# Changing a minibinder against a B3 domain-containing protein

The target was the B3 domain-containing protein At1g05920-like from Dendrobium catenatum.

Target sequence: MEILDAPKLPPWTQRVANDYCAFGLNFLTVKILDSTDVSEEHGRISIPELLANDMLRIYLSLNERAIVDSTEKDGPIGMLNDGLNVLVFIPGMRLELKLTSWDVFDIVTNIKGSDWPRCVEYLKLKEGDKVAIWIFRSQENSDKKDMPCFIFHKL

Starting minibinder: QIFNFSNFSKFGFSREELEDNEKYVERQLEKAEKNGKSEEKKRRIESLQELLEFIIKLLKKLEQ

Folding the sequences together gives this model.
Amino acid sequence: MEILDAPKLPPWTQRVANDYCAFGLNFLTVKILDSTDVSEEHGRISIPELLANDMLRIYLSLNERAIVDSTEKDGPIGMLNDGLNVLVFIPGMRLELKLTSWDVFDIVTNIKGSDWPRCVEYLKLKEGDKVAIWIFRSQENSDKKDMPCFIFHKL
Amino acid sequence: QIFNFSNFSKFGFSREELEDNEKYVERQLEKAEKNGKSEEKKRRIESLQELLEFIIKLLKKLEQ
Repeated sequence: MEILDAPKLPPWTQRVANDYCAFGLNFLTVKILDSTDVSEEHGRISIPELLANDMLRIYLSLNERAIVDSTEKDGPIGMLNDGLNVLVFIPGMRLELKLTSWDVFDIVTNIKGSDWPRCVEYLKLKEGDKVAIWIFRSQENSDKKDMPCFIFHKL
Repeated sequence: QIFNFSNFSKFGFSREELEDNEKYVERQLEKAEKNGKSEEKKRRIESLQELLEFIIKLLKKLEQ
């Protein structure tokens, strides 16, 4: 799928932004889900888009990058790693997930954890669906700058 | 156009972080210029070039 322009933030995100005093809000990508993103076997959504991975890597602090870089070494099956704690917001739900990377092409990022299959079921996600993704930081926890937040919006 | 670089300045990146970001972007530009021909890759190169300019500007401000 080609990304022509960033989608508009949907109205439901305003409450999230207010409740978390969001700052540093940036669009990352629109992910077109593949079969592995909606399979319970993997429990994750992958972000293979090159520019999204570039922006995400630069968005993170050195400490956050060190955590992400230390989690996935050997490709898609590699050992389960702790990963960087992240929050993901969808309409009516907050997910606690891990941001990890795997060294298949030096640029693949995953957001994974047991809350991801719950998200798939809750939003009735299927292969071919489009999910717009934004990243932000919460000013409520500005002294804890080690937890990025994401907005996922099914288009 | 997709990414708003002005939002980065609010993070208070350290000199070390900015230097690491500069090196990363330079490496990605070198790789992309050897392989890029699609519209997506051209947009990525343009975005990375803009980002590099922004990072260098921030580094110069830290020297003041």

All structures and effects on binding described here came from computer prediction, not from laboratory measurement.

## Trial 1: I2V/N21Y

The binder's I2, in the opening loop, rested on target F27. Its N21, in helix 2, touched target I58 and hydrogen-bonded to R65. The predicted effect of I2V/N21Y on binding was a large impairment, so the starting design remained the running best.

The variant had no reliable pose. A bulky tyrosine may not have fitted where asparagine did, though the shorter valine could also have contributed.

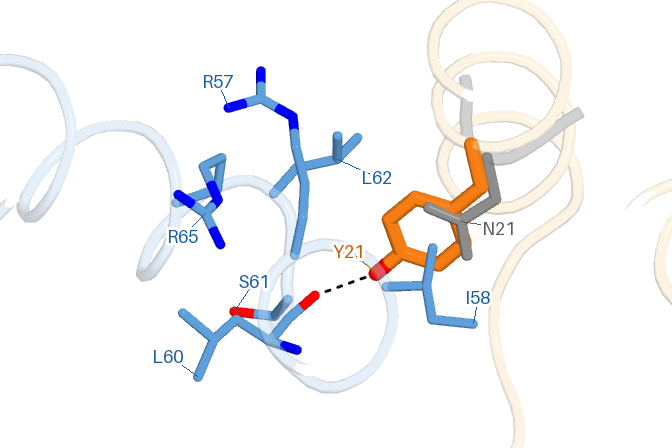
N21Y near target I58, L62 and R65, with the old side chain in gray, the new one in orange and target residues in blue. Throughout, dashed lines are the polar contacts of just the one model drawn; the text counts only contacts that most of the models share.

## Trial 2: F3I/N21I

The binder's loop residue F3 lay against target L28 and M55, while its N21 bonded to target R65. Next to the running best, F3I/N21I was predicted to bind worse.

The new I3 met target L51 and M55, and I21 kept target I58 but could not hydrogen-bond to R65. The pose shifted, and the binder's opening stretch lost contacts with target G24, N26 and F27. Losing either the ring or the polar link could have unsettled it.

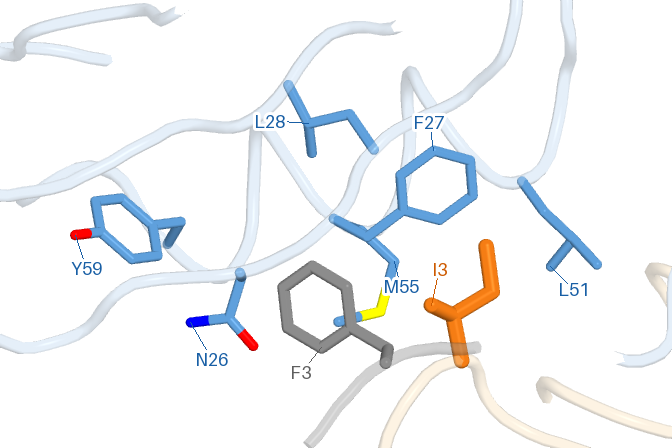
F3I with target L28, L51 and M55.

## Trial 3: N4D/F11I

The binder's N4 made a backbone hydrogen bond to target N26. Its F11, in helix 1, touched target F23, G24, Y59 and R137. N4D/F11I greatly raised predicted affinity and became the running best.

D4 kept the backbone bond, I11 touched only target Y59, and binder N21 gained a hydrogen bond to the backbone of target I58. A smaller side chain at 11 may have let the binder seat better, but its effect could not be separated from that of D4.

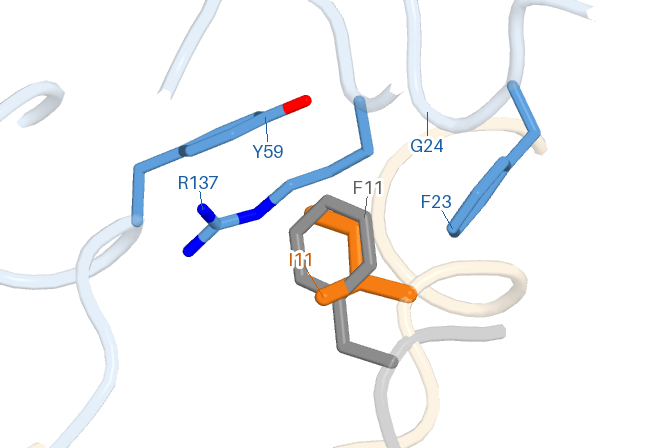
F11I with target F23, G24, Y59 and R137.

## Trial 4: I11F/R44K

The binder's I11 sat on target Y59. Its R44, in helix 3, touched target L50 and formed a salt bridge with D54. In the prediction, I11F/R44K was strongly detrimental to binding.

No dependable pose emerged. Restoring phenylalanine may have undone the earlier gain, but the starting design had docked with F11, so lysine was also suspect. It keeps arginine's charge but lacks its broad hydrogen-bonding tip.

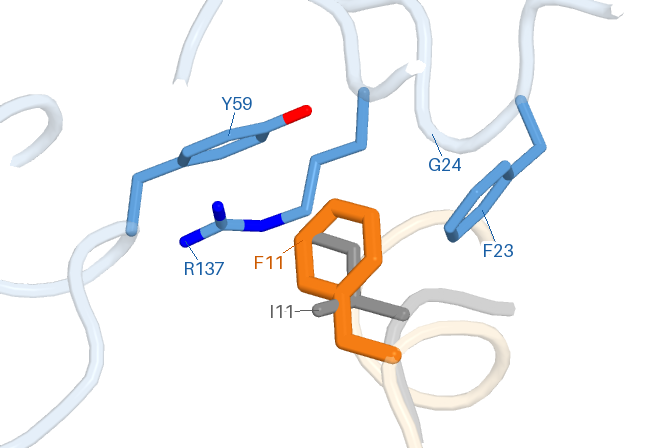
I11F with target F23, G24, Y59 and R137.

## Trial 5: Q1L/Q28Y

The binder's Q1 only grazed target L4, and its Q28, in helix 2, grazed target D54. For Q1L/Q28Y, predicted binding deteriorated sharply.

L1 brushed target L51, and Y28 found no lasting partner. These small differences did not explain so large a drop.

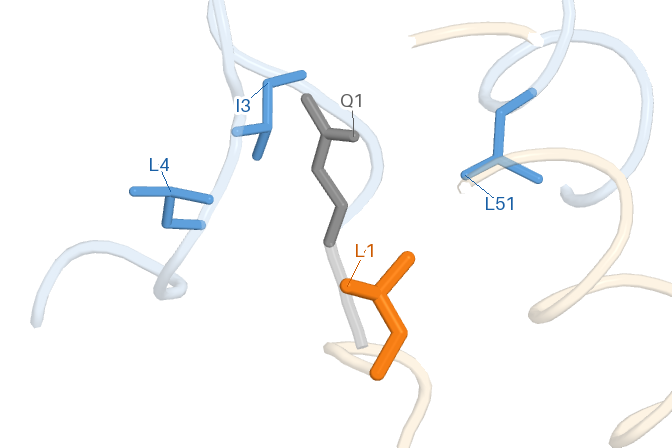
Q1L near target I3, L4 and L51, with the old binder laid onto the new pose.

## Trial 6: Q1A/I11E

The binder's Q1 lay at the fringe by target L4, and its I11 covered target Y59. The modelled effect of Q1A/I11E on binding was a severe impairment.

Neither new residue held a steady contact. Binder F13 left target Y59, and binder N7 and N21 lost their bonds to the target backbone. A charged glutamate probably suited this aromatic patch poorly, although Q1A was not tested alone.

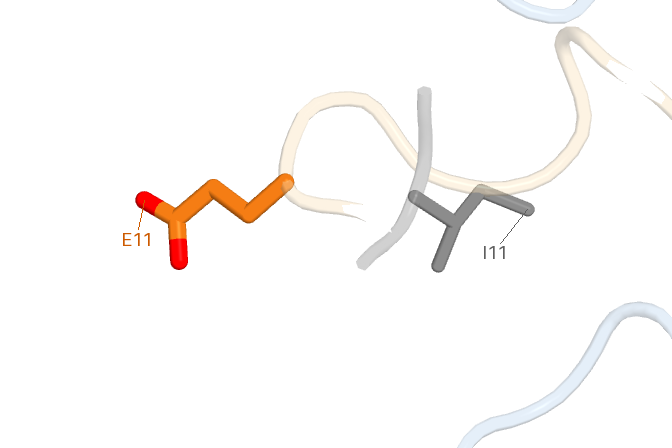
I11E, with the old binder laid onto the new pose and no target residue close enough to draw.

## Trial 7: F3T/L48K

The binder's F3 nestled against target L51 and M55, and its L48, in helix 3, lay against target D54. Compared with the running best, F3T/L48K was expected to bind far worse.

The model could not place this variant with confidence. Lysine beside an aspartate might seem attractive, but both changes replaced hydrophobic side chains with polar ones, probably harming the interface or the binder's own fold.

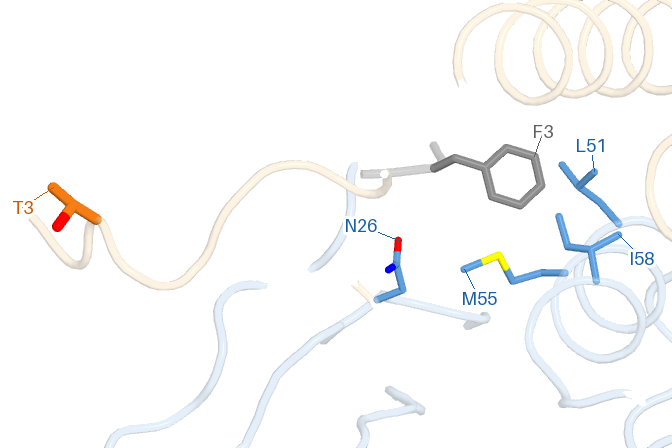
F3T near target N26, L51, M55 and I58, with the variant laid onto the earlier design's pose.

## Trial 8: R44T/L51F

The binder's R44 paired with target D54 and touched L50. The binder's L51, also in helix 3, met target I58. Against the running best, R44T/L51F lowered computed affinity.

F51 spread across target L51, M55 and I58, and binder Q28 gained a hydrogen bond to target D54, but T44 lost touch with the target. The added contacts apparently did not make up for the missing salt bridge, or the ring itself fitted poorly.

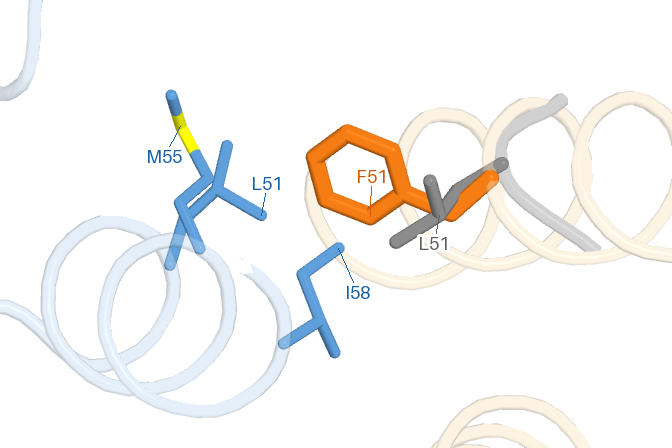
Binder L51F with target L51, M55 and I58.

## Trial 9: E16K/R27F

In helix 2, the binder's E16 leaned on target L62, and its R27 sat near the similarly charged target R57. E16K/R27F was predicted to be about neutral for binding and was not kept.

K16 only skimmed target L62, and F27 made no lasting contact. Reversing one charge and removing an apparent repulsion mattered little together, suggesting that both positions were peripheral.

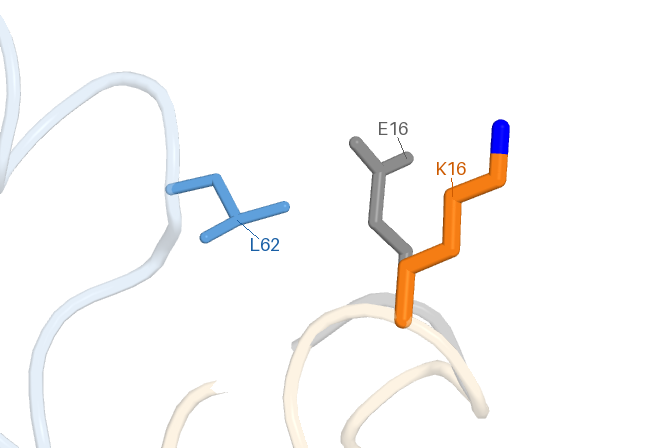
E16K beside target L62.

## Trial 10: F8S/F13Y

The binder's F8, in helix 1, and F13, in the following loop, both pressed on target I58 and Y59. With F8S/F13Y, modelled binding deteriorated greatly.

Y13 stayed on target Y59 and hydrogen-bonded to the backbone of I58 and Y59, but S8 no longer held the target. Stripping a large ring from this hydrophobic patch was the likelier cause, though the pair left that unproven.

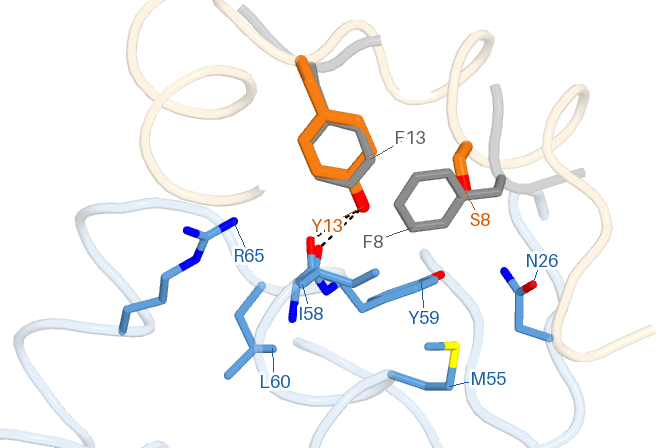
F8S and F13Y with target M55, I58 and Y59.

## Trial 11: D4Y/D20R

The binder's D4 bonded through the backbone to target N26. Its D20, in helix 2, formed salt bridges with target R57 and R65 and touched L62. The computed effect of D4Y/D20R on binding was a major impairment.

There was no trustworthy pose. An arginine facing the target's arginines would turn attraction into repulsion, a plausible cause, although Y4 may have added to it.

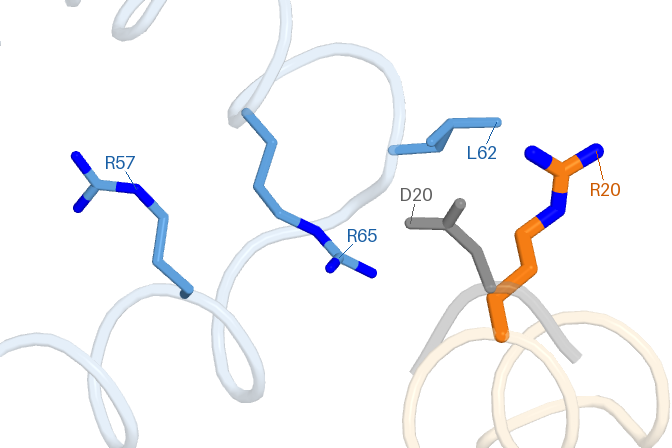
D20R with target R57, L62 and R65.

## Trial 12: D4E/E17D

The binder's D4 held target N26. Its E17, in helix 2, touched target S61 and L62 and hydrogen-bonded to the L62 backbone. Next to the running best, D4E/E17D was predicted to bind less well.

E4 lost the backbone bond and only grazed target L25 and N26. D17 kept its hydrogen bond, but neither it nor binder E16 still packed against target L62. Both charges were preserved, so side-chain length probably mattered.

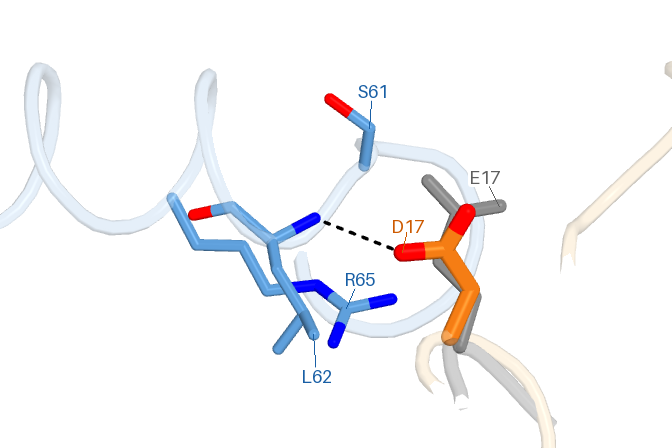
E17D with target S61, L62 and R65.

## Trial 13: I2L/S47M

In the running best, the binder's I2 had no steady target contact, and its S47, in helix 3, touched target L51. I2L/S47M raised predicted affinity and became the new running best.

L2 settled against target I3, D5 and F27, while M47 reached both target L51 and M55. Leucine's different branching and methionine's flexible length seemed to cover more hydrophobic surface, and either could have supplied the gain.

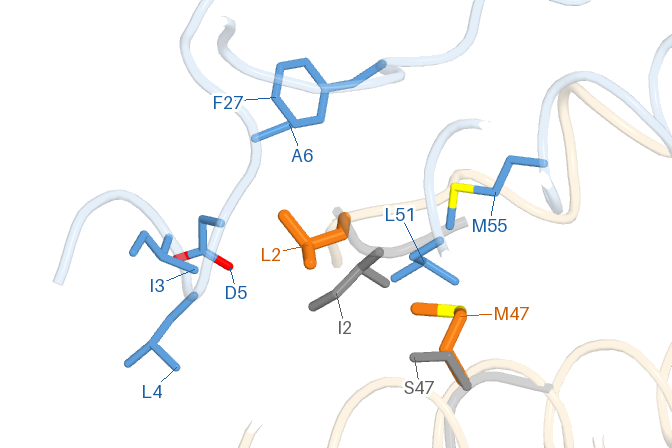
I2L and S47M with target I3, D5, F27, L51 and M55.

## Trial 14: Q1N/F13V

The binder's Q1 brushed target L4, D5 and A6, and its F13 rested on target Y59. For predicted binding, Q1N/F13V was highly detrimental.

Neither new residue kept a stable contact, and binder N21 lost its bond to the target I58 backbone. Valine was probably too short to reach target Y59. However, every variant replacing Q1 had also fared badly, so that change could not be dismissed.

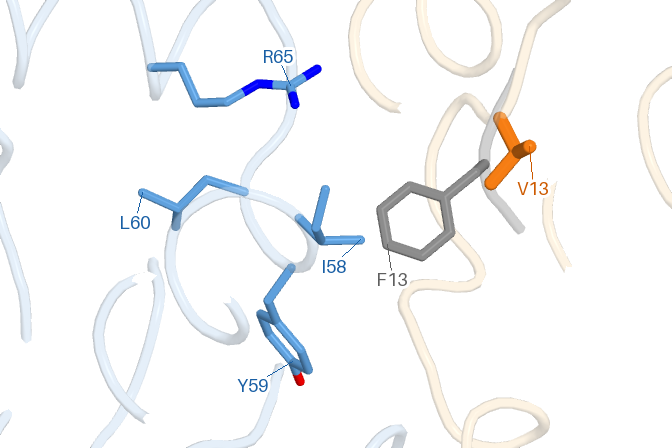
F13V near target I58, Y59, L60 and R65.

## Trial 15: F13H/E16Q

The binder's F13 and E16 lay against target Y59 and L62, respectively. For F13H/E16Q, expected binding stayed about the same, and the running best was retained.

H13 remained on target Y59 and added hydrogen bonds to the backbone of I58 and Y59, while Q16 still touched target L62. Histidine's flat ring apparently stood in for phenylalanine, and position 16 again seemed not to need a negative charge.

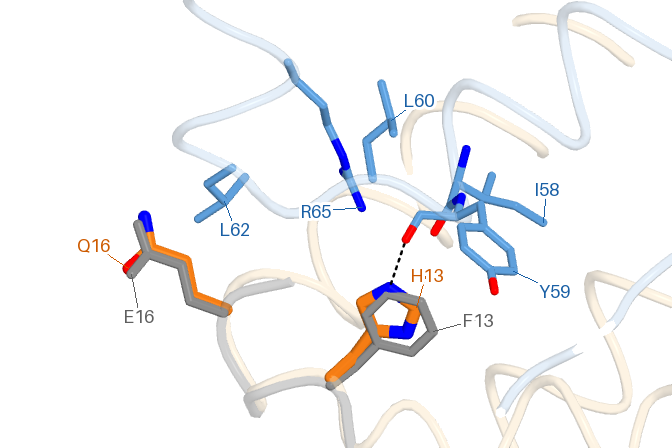
F13H and E16Q with target I58, Y59 and L62.

## Trial 16: F3L/F13R

The binder's F3 touched target N26 and M55, and its F13 met target Y59. The predicted effect of F3L/F13R on binding was a large impairment.

L3 retained only target M55. R13 bonded to the target Y59 backbone and touched S61, but brought its positive charge near target R137. Binder D20 also lost its salt bridge to target R57. Repulsion, the loss of either ring, or a combination could have been responsible.

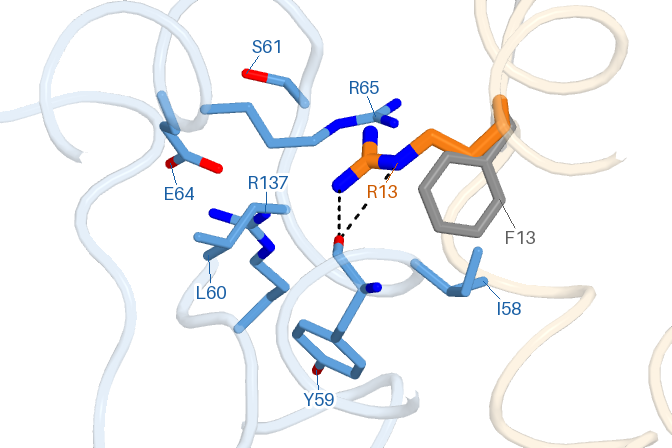
F13R with target Y59, S61 and R137.

## Trial 17: N7Q/I11N

In helix 1, the binder's N7 touched target G24 and hydrogen-bonded to the L25 backbone, while its I11 sat on target Y59. Beside the running best, N7Q/I11N was predicted to bind much worse.

Q7 lost the bond and only skimmed target G24. N11 grazed target F23, and both it and binder F13 were off target Y59. Glutamine may have been too long for the backbone bond, and asparagine, like glutamate before it, too polar for position 11.

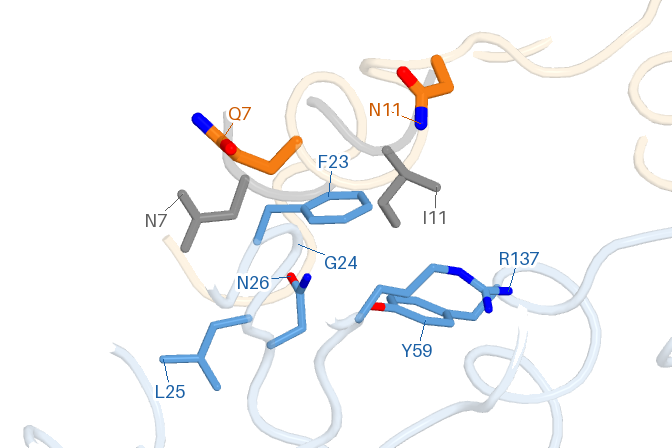
N7Q and I11N with target F23, G24, L25 and Y59.

## The final design: I2L/N4D/F11I/S47M

The best design came from trial 13 and carried the changes from trial 3. It had a confidently modelled interface and was predicted to bind far better than the start.

Final minibinder: QLFDFSNFSKIGFSREELEDNEKYVERQLEKAEKNGKSEEKKRRIEMLQELLEFIIKLLKKLEQ

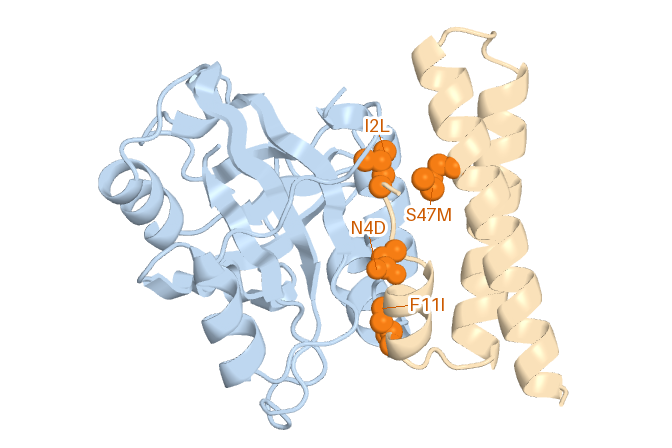
The final complex, with the target in pale blue, the binder in pale orange and the side chains changed from the start as orange spheres.

## What this target wants from a binder

Because changes came in pairs, preferences at single positions remain inferences. The predictions favored hydrophobic cover for target L51, M55, I58 and Y59. On the binder, that meant phenylalanine at 3 and 8, isoleucine at 11, a ring such as phenylalanine or histidine at 13, methionine at 47 and leucine at 51. Binder L2 extended the cover to target F27, and L48 lay against target D54.

Around that patch, the predictions favored closely matched polar partners: binder D20 for target R57 and R65, R44 for target D54, and N21 for target R65 and the I58 backbone. Binder D4, N7 and E17 bonded to the target's loop and strand backbone. Binder Y24 also bonded to target D54, but was never varied.

Binder positions 16 and 27 appeared tolerant. The predictions argued against small or aliphatic replacements for the binder's interface rings, polar residues at 11 or 48, arginine at 13 or 20, and altered side-chain lengths at 4, 7 and 17. Variants replacing binder Q1 also fared poorly, for reasons its light contacts did not reveal.